Engineer: The target is an IS116/IS110/IS902 family transposase from Actinomycetota, or possibly one domain of it: MAESSTTLTELHGIGDLLAAKILTRTAGVGRFRSEAAFASYCGVAPLEVSSGDVKRHRLSRAGDRQLNSALHVMAITQIRHPTPGQAYYQRKRAEGKGHKEALRCLKRRLADVVYRTMLRDRDPSLIAPA

The starting binder is a nanobody: QVQLQESGGGLVQAGGSLTLSCAVSGLTSSDPTIGWFRQAPGKEREFVAAIIATFDTAYYTDSVKGRFTISRDNAKNTVFLQMNSLKPEDTAVYYCAAATRFSFYWPTSESDYDYWGQGTQVTVSS

Co-folded model of the target and the binder:
Amino acid sequence: MAESSTTLTELHGIGDLLAAKILTRTAGVGRFRSEAAFASYCGVAPLEVSSGDVKRHRLSRAGDRQLNSALHVMAITQIRHPTPGQAYYQRKRAEGKGHKEALRCLKRRLADVVYRTMLRDRDPSLIAPA
Amino acid sequence: QVQLQESGGGLVQAGGSLTLSCAVSGLTSSDPTIGWFRQAPGKEREFVAAIIATFDTAYYTDSVKGRFTISRDNAKNTVFLQMNSLKPEDTAVYYCAAATRFSFYWPTSESDYDYWGQGTQVTVSS
């Protein structure tokens, strides 16, 4: 972990311990084909989205709880402070979503951010096309 | 290669409205934050409003809440600042700025932004 290069800690509100957990449980972002695949692995996407992917559901169970827990910590931190995530959560609540549903929406957005950050760390060309 | 161009500035009577646009090119991040700052004569540049793409949520400085609305188009290449109920104290050069990284806190400081436009003058006459 100390030898790994990551910009996850540049996401304000993610400390070294949480970043290390995310990197360890992801086991290489390249194994995921999309944001949706990563979100499903983290348990923050609808279960039925992965049609025909029974094997993918089995694989995601091995690491889902700890990644889901990391996203949960990120989301709770966001909603406890006057933050962009709090504003998003509150908007979802105003639209009629319950606490768990609104929190899941927030976690999904955070999963996308985490995925994109890890992908960018692996291949910087994905962030600055000429 | 990231470029921001403001437009829509001009002279308007107090109580009037004006829409500023910020055309963004070269930005490939899927998590950009676009902010508006303004600088009145003899004053430091100050934060006005920001929109964060990740959540499509906005934040406003207190003096413009309820009067200004920040938004972006469906193509996500243009950000707008709708300014209503304008006051003489809103007179300033308005700058748009872009931050390419997600932040857990509202990026209200100039140092939070990586790219800046050239500015557009807004003058509100009494």

Where do they meet?

Analyst: At a largely helical site with adjoining loops. In the binder's CDR2, F55 lies among target P84, G85, Y88, L106 and R109. CDR3 covers target L11, H12, M74, Q78 and T83, while D31 in CDR1 pairs with target R116. Numbering is sequential along each chain and follows no antibody scheme. All structures and binding outcomes here are predictions, with no measurements behind them.

Engineer: What happens with R101S and Y105L in CDR3?

Analyst: The modelled interface deteriorates sharply, so the starting design remains the parent sequence. R101 forms a salt bridge with target E10, and Y105 rests against target T83. Serine removes the charge and leucine the aromatic ring. Either loss could matter, but the mutant cannot be placed reliably on the target.

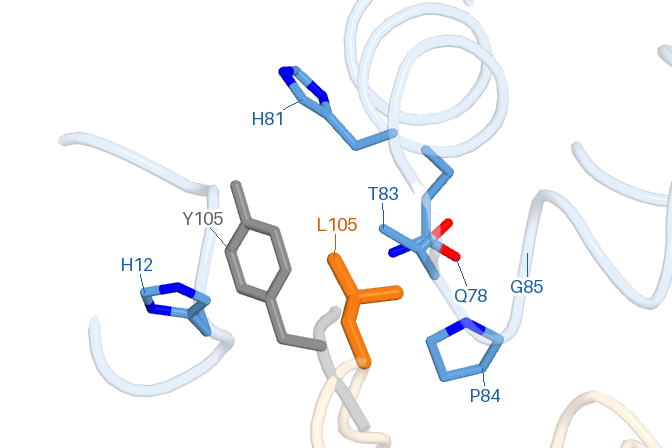
Y105L overlaid on the earlier pose near target H12, Q78 and T83, with the old side chain gray, the new one orange and target residues blue. Each close-up shows one of several predicted models, with close polar atoms joined by dashes; the discussion ignores those that don't recur across predictions.

Engineer: And F104I, in the same loop?

Analyst: It is predicted to be harmless, but brings no gain and is not kept. F104 touches target H12, G13, I14, M74 and Q78, and its backbone hydrogen-bonds to that glutamine. Isoleucine meets target L11, H12, Q78 and V113 in a shifted pose, while binder F102 and Y105 lose some packing. The patch seems able to accommodate another hydrophobic shape.

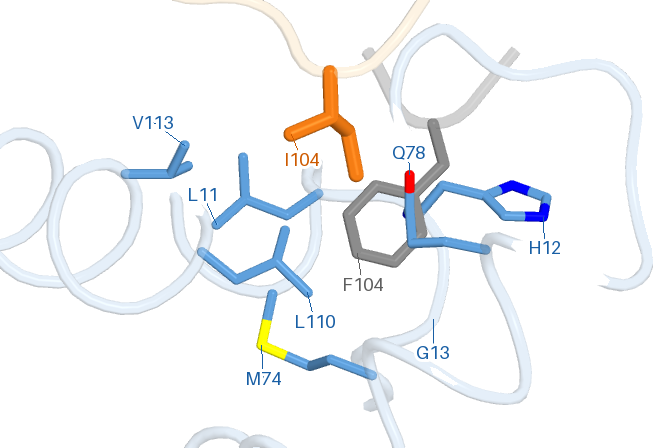
F104I among target L11, H12, M74, Q78 and V113.

Engineer: Suppose F104T comes with W106R.

Analyst: That mutant is a poorer predicted binder and is dropped. Threonine offers less nonpolar surface to the patch around target M74, and arginine puts a charge where W106, also in CDR3, lies against target T83, P84 and A87. Both could cost packing, though there is no dependable pose to show it.

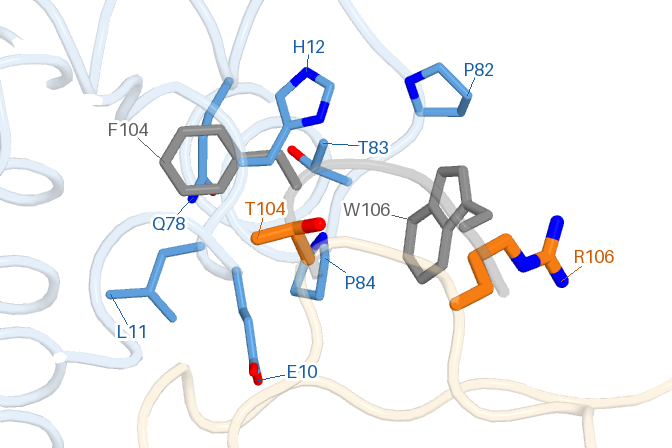
F104T and W106R with target L11, H12, Q78, T83 and P84.

Engineer: What about I52N in CDR2?

Analyst: The modelled interface improves, and this mutant becomes the parent sequence. Asparagine keeps isoleucine's contact with target P84. Nearby, hydrogen bonds appear from the binder's T54 backbone to target R109 and from binder T57 to the backbone of target P84, although binder F102 and F104 give up a little packing. The polar replacement may help CDR2 settle against the target.

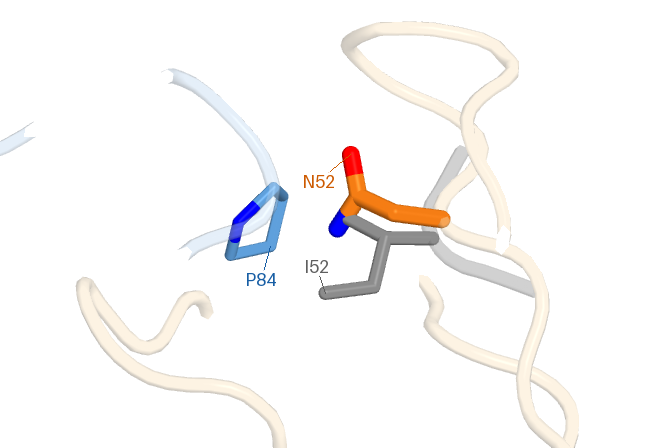
I52N beside target P84.

Engineer: How does W106Y fare?

Analyst: It scores far below the parent sequence and is discarded. Tyrosine still touches target T83 and P84, but lacks the hydrogen bond that tryptophan now makes to the target's T83 backbone. Binder T57 also loses its bond to target P84. Tryptophan's shape and ring NH may suit this loop in a way tyrosine cannot copy.

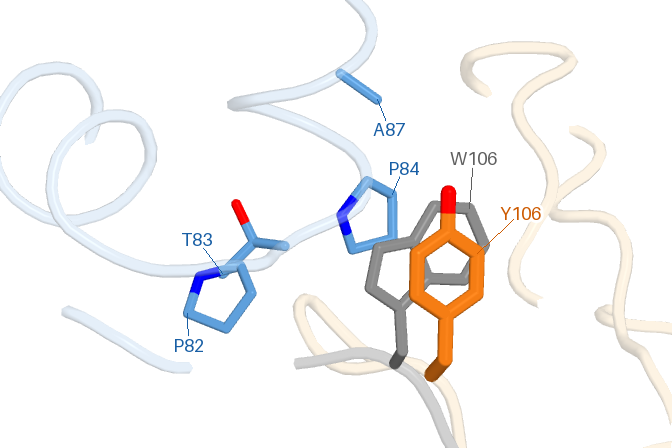
W106Y with target P82, T83, P84 and A87.

Engineer: Take P32Y in CDR1 with F102V in CDR3.

Analyst: Together they are predicted to boost binding, and both are carried forward. Binder position 32 has no persistent target contact before or after. At 102, phenylalanine's contact with target V113 gives way to valine's with target L11. Binder D31 gains a salt bridge to target R120, while binder F104 loses its hydrogen bond to target Q78. The added charge pairing may help, but neither replacement can be credited alone.

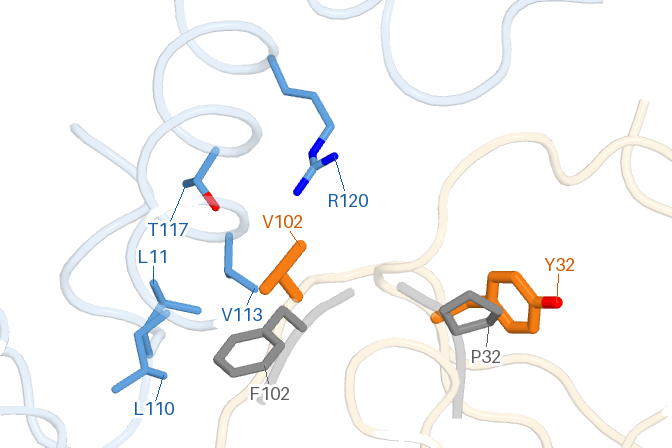
F102V and P32Y with target L11, L110, V113 and R120.

Engineer: What do T57G and W106F do?

Analyst: They make a much poorer predicted binder, and neither is kept. Glycine lacks the hydroxyl that bonds to the target's P84 backbone and the bulk that meets target A87 and Y88. Phenylalanine shrinks the ring lying on target T83 and P84. With the mutant's placement uncertain, these are only possible causes.

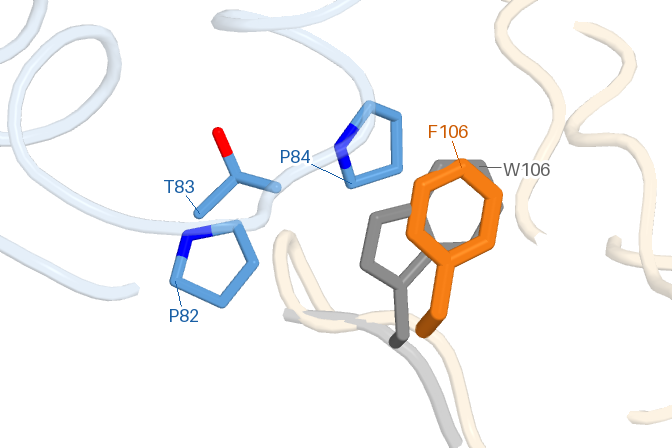
W106F near target P82, T83 and P84.

Engineer: And T57V alone?

Analyst: It scores about level with the parent sequence, so threonine stays. The similarly shaped valine loses the hydrogen bond but fits against target P84, A87 and Y88. That suggests the bond is dispensable when the space remains filled.

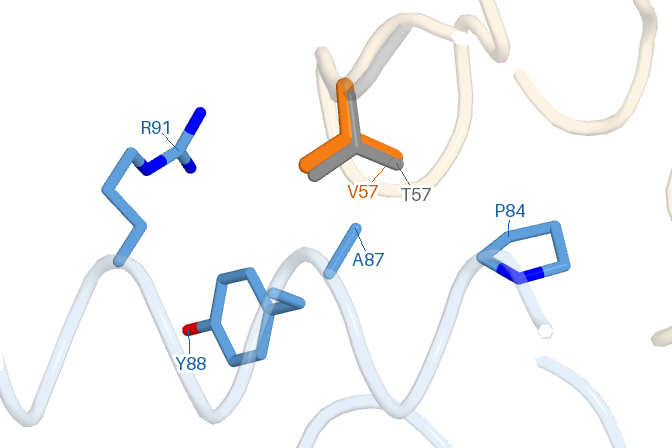
T57V beside target P84, A87, Y88 and R91.

Engineer: How about T54I in CDR2 with P107S in CDR3?

Analyst: This is a better predicted binder, and it becomes the parent sequence. Binder position 54 keeps its backbone hydrogen bond to target R109, and isoleucine adds hydrophobic contact with target V113. Neither proline nor serine at 107 consistently touches the target. The added packing is a plausible cause, but an effect of serine on the loop cannot be excluded.

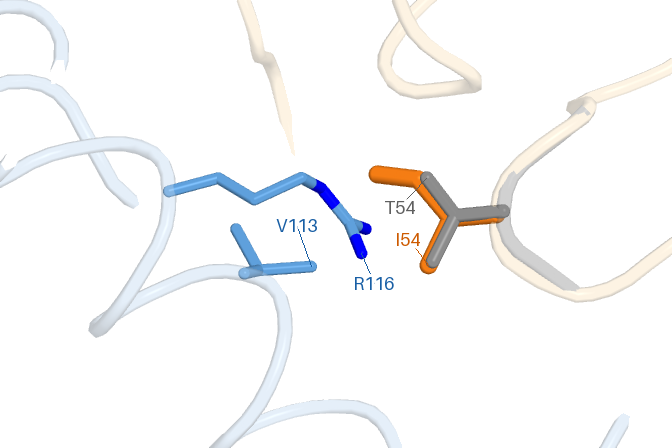
T54I with target V113 and R116.

Engineer: What follows from A58P and V102W?

Analyst: The pair is predicted to be very harmful and is set aside. A58, in CDR2, has no lasting target contact, though proline could distort the backbone there. Tryptophan adds considerable bulk where valine meets target L11. No trustworthy pose emerges to separate those possibilities.

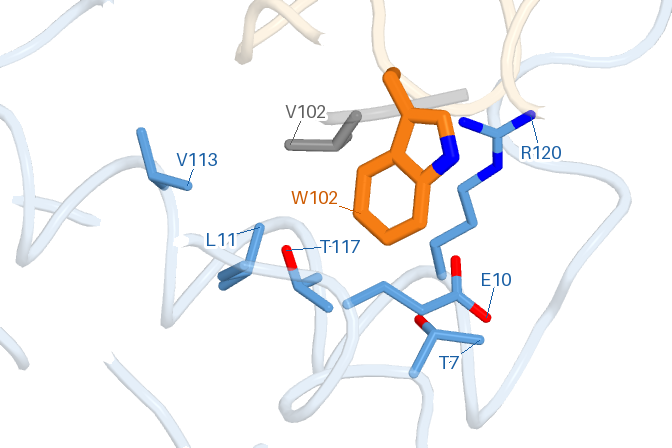
V102W among target E10, L11, V113 and R120.

Engineer: Consider D56R in CDR2 with Y115P in CDR3.

Analyst: The modelled interface deteriorates badly, so the parent sequence stands. The D56 backbone hydrogen-bonds to target R91, and Y115 bonds to the backbone of target P129. Arginine might be repelled by target R91, while proline removes tyrosine's hydroxyl and constrains the chain. The mutant's own contacts are unresolved.

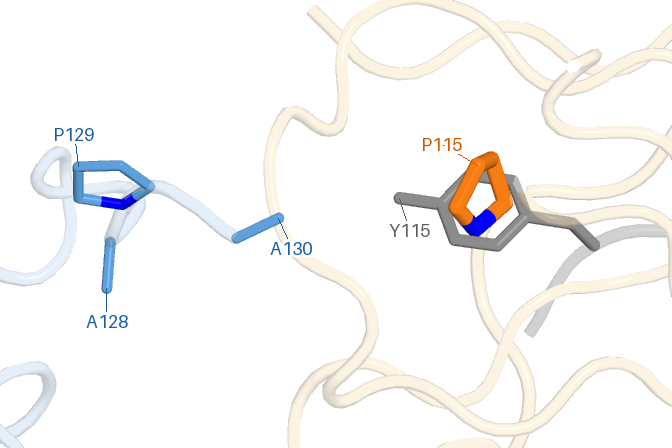
Y115P near target A128, P129 and A130.

Engineer: What does D31I do in CDR1?

Analyst: It is predicted to diminish binding and is not adopted. Aspartate lies against target R116 and forms salt bridges with both it and target R120. Isoleucine holds no steady contact, which suggests that these arginines favor a negatively charged partner.

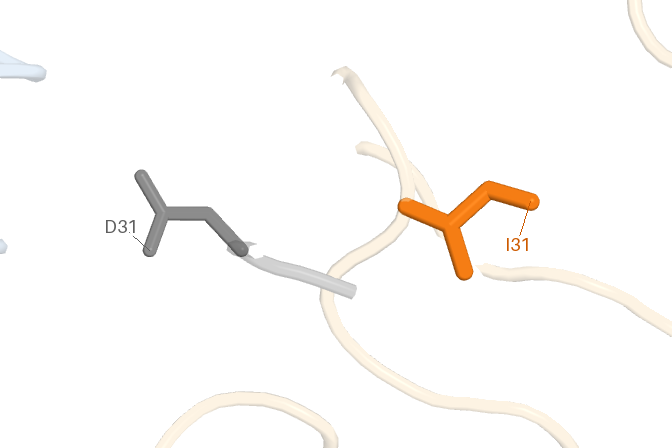
D31I, with the earlier binder overlaid on the new pose and no target residue close enough to draw.

Engineer: And S29R in CDR1, combined with V102W?

Analyst: That mutant scores far below the parent sequence and goes no further. S29 only grazes target R120, so arginine could bring like charges together, while tryptophan could crowd valine's place by target L11. Without a reliable pose, both explanations are tentative.

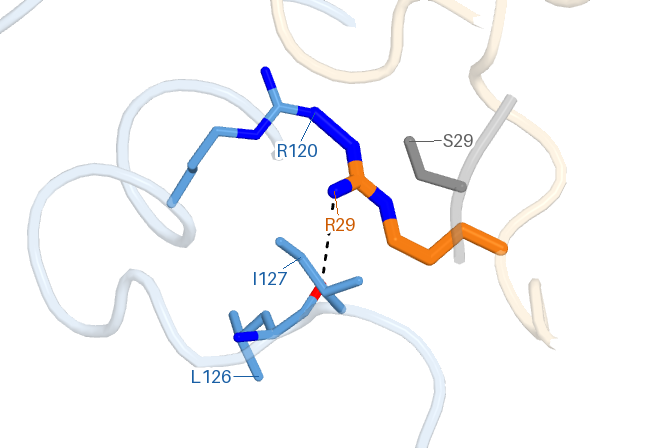
S29R with target R120, L126 and I127.

Engineer: What about V102W by itself?

Analyst: It is predicted to diminish binding greatly, so valine stays. This replacement could therefore account for both paired results, without clearing its partners. Again no convincing pose forms. Since both valine and phenylalanine fit near target L11 and V113, tryptophan may exceed the available room.

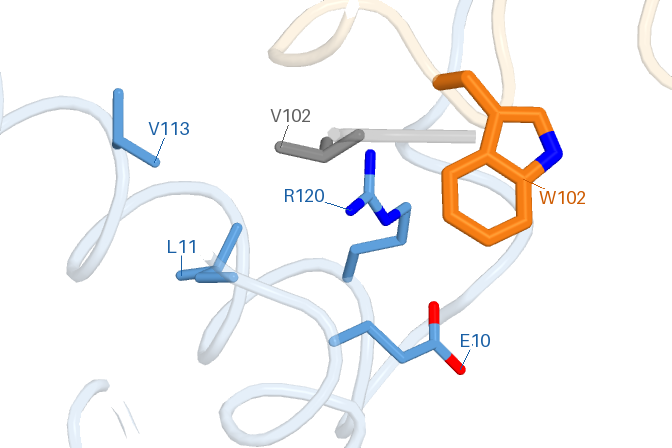
V102W beside target E10, L11, V113 and R120.

Engineer: How does F55L in CDR2 compare?

Analyst: It is a far poorer predicted binder and is rejected. Leucine retains contact with target P84, Y88 and R109, but loses target G85 and L106 and the backbone hydrogen bond to target R91. Binder N52, V102 and F104 also lose packing. New contacts from binder V2, G26 and T28 to the target's C-terminal tail apparently do not compensate. The phenyl ring probably fills this pocket and steadies the neighboring loops.

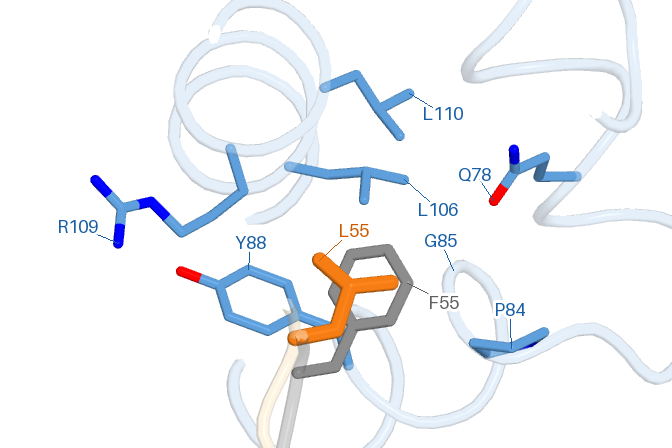
F55L among target P84, G85, Y88, L106 and R109.

Engineer: What if S29R accompanies D31I?

Analyst: The modelled interface deteriorates, and the parent sequence is unchanged. Binder position 29 trades a glancing contact with target R120 for one with target R116, and isoleucine again loses aspartate's salt bridges to both. D31I is unfavorable alone, so the contribution of S29R is unclear here.

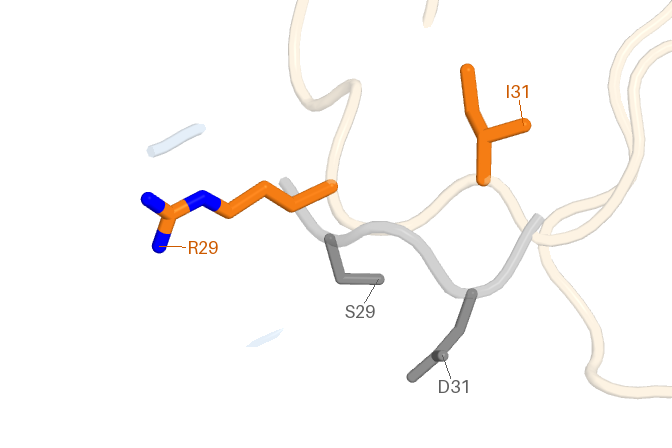
D31I and S29R, with the earlier binder overlaid on the new pose and no target residue near enough to show.

Engineer: And S29R on its own?

Analyst: It is predicted to be harmful, so serine stays. Where serine just brushes target R120, arginine presses against it, bringing positive charges close. Binder D31 also loses its packing against target R116. Repulsion plausibly outweighs the extra contact.

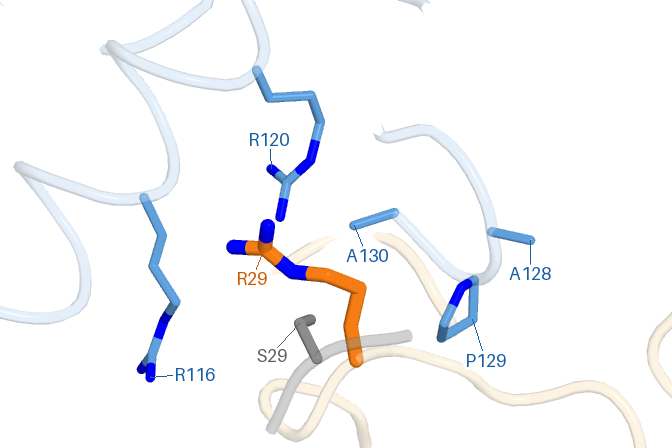
S29R near target R116, R120 and P129.

Engineer: Which design comes out best overall?

Analyst: The one carrying P32Y, I52N, T54I, F102V and P107S: QVQLQESGGGLVQAGGSLTLSCAVSGLTSSDYTIGWFRQAPGKEREFVAAINAIFDTAYYTDSVKGRFTISRDNAKNTVFLQMNSLKPEDTAVYYCAAATRVSFYWSTSESDYDYWGQGTQVTVSS

It scores far above the starting design, although its predicted interface is only moderately confident.

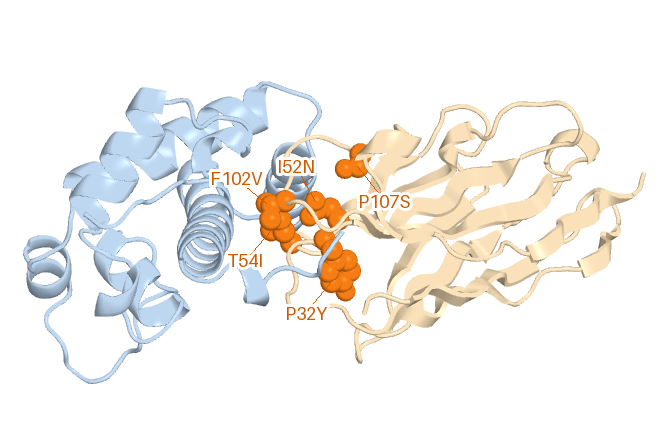
The whole final complex, with the target pale blue, the binder pale orange and side chains that differ from the start as orange spheres.

Engineer: So what does this target want from a binder?

Analyst: The predictions favor hydrophobic packing from CDR2 and CDR3, flanked by an acidic contact from CDR1. That means phenylalanine at binder 55 for the pocket around target Y88 and L106, tryptophan at 106 against target T83 and P84, and aspartate at 31 facing target R116 and R120.

Around those, they favor asparagine at binder 52 and accept threonine or valine at 57 and phenylalanine or isoleucine at 104. Isoleucine at 54 and valine at 102 appear to suit target V113 and L11 respectively, though each arrives with a second replacement. The predictions argue against leucine at binder 55, tyrosine at 106, the bulk of tryptophan at 102, losing the negative charge at 31, and adding a positive one at 29 beside the target's arginines.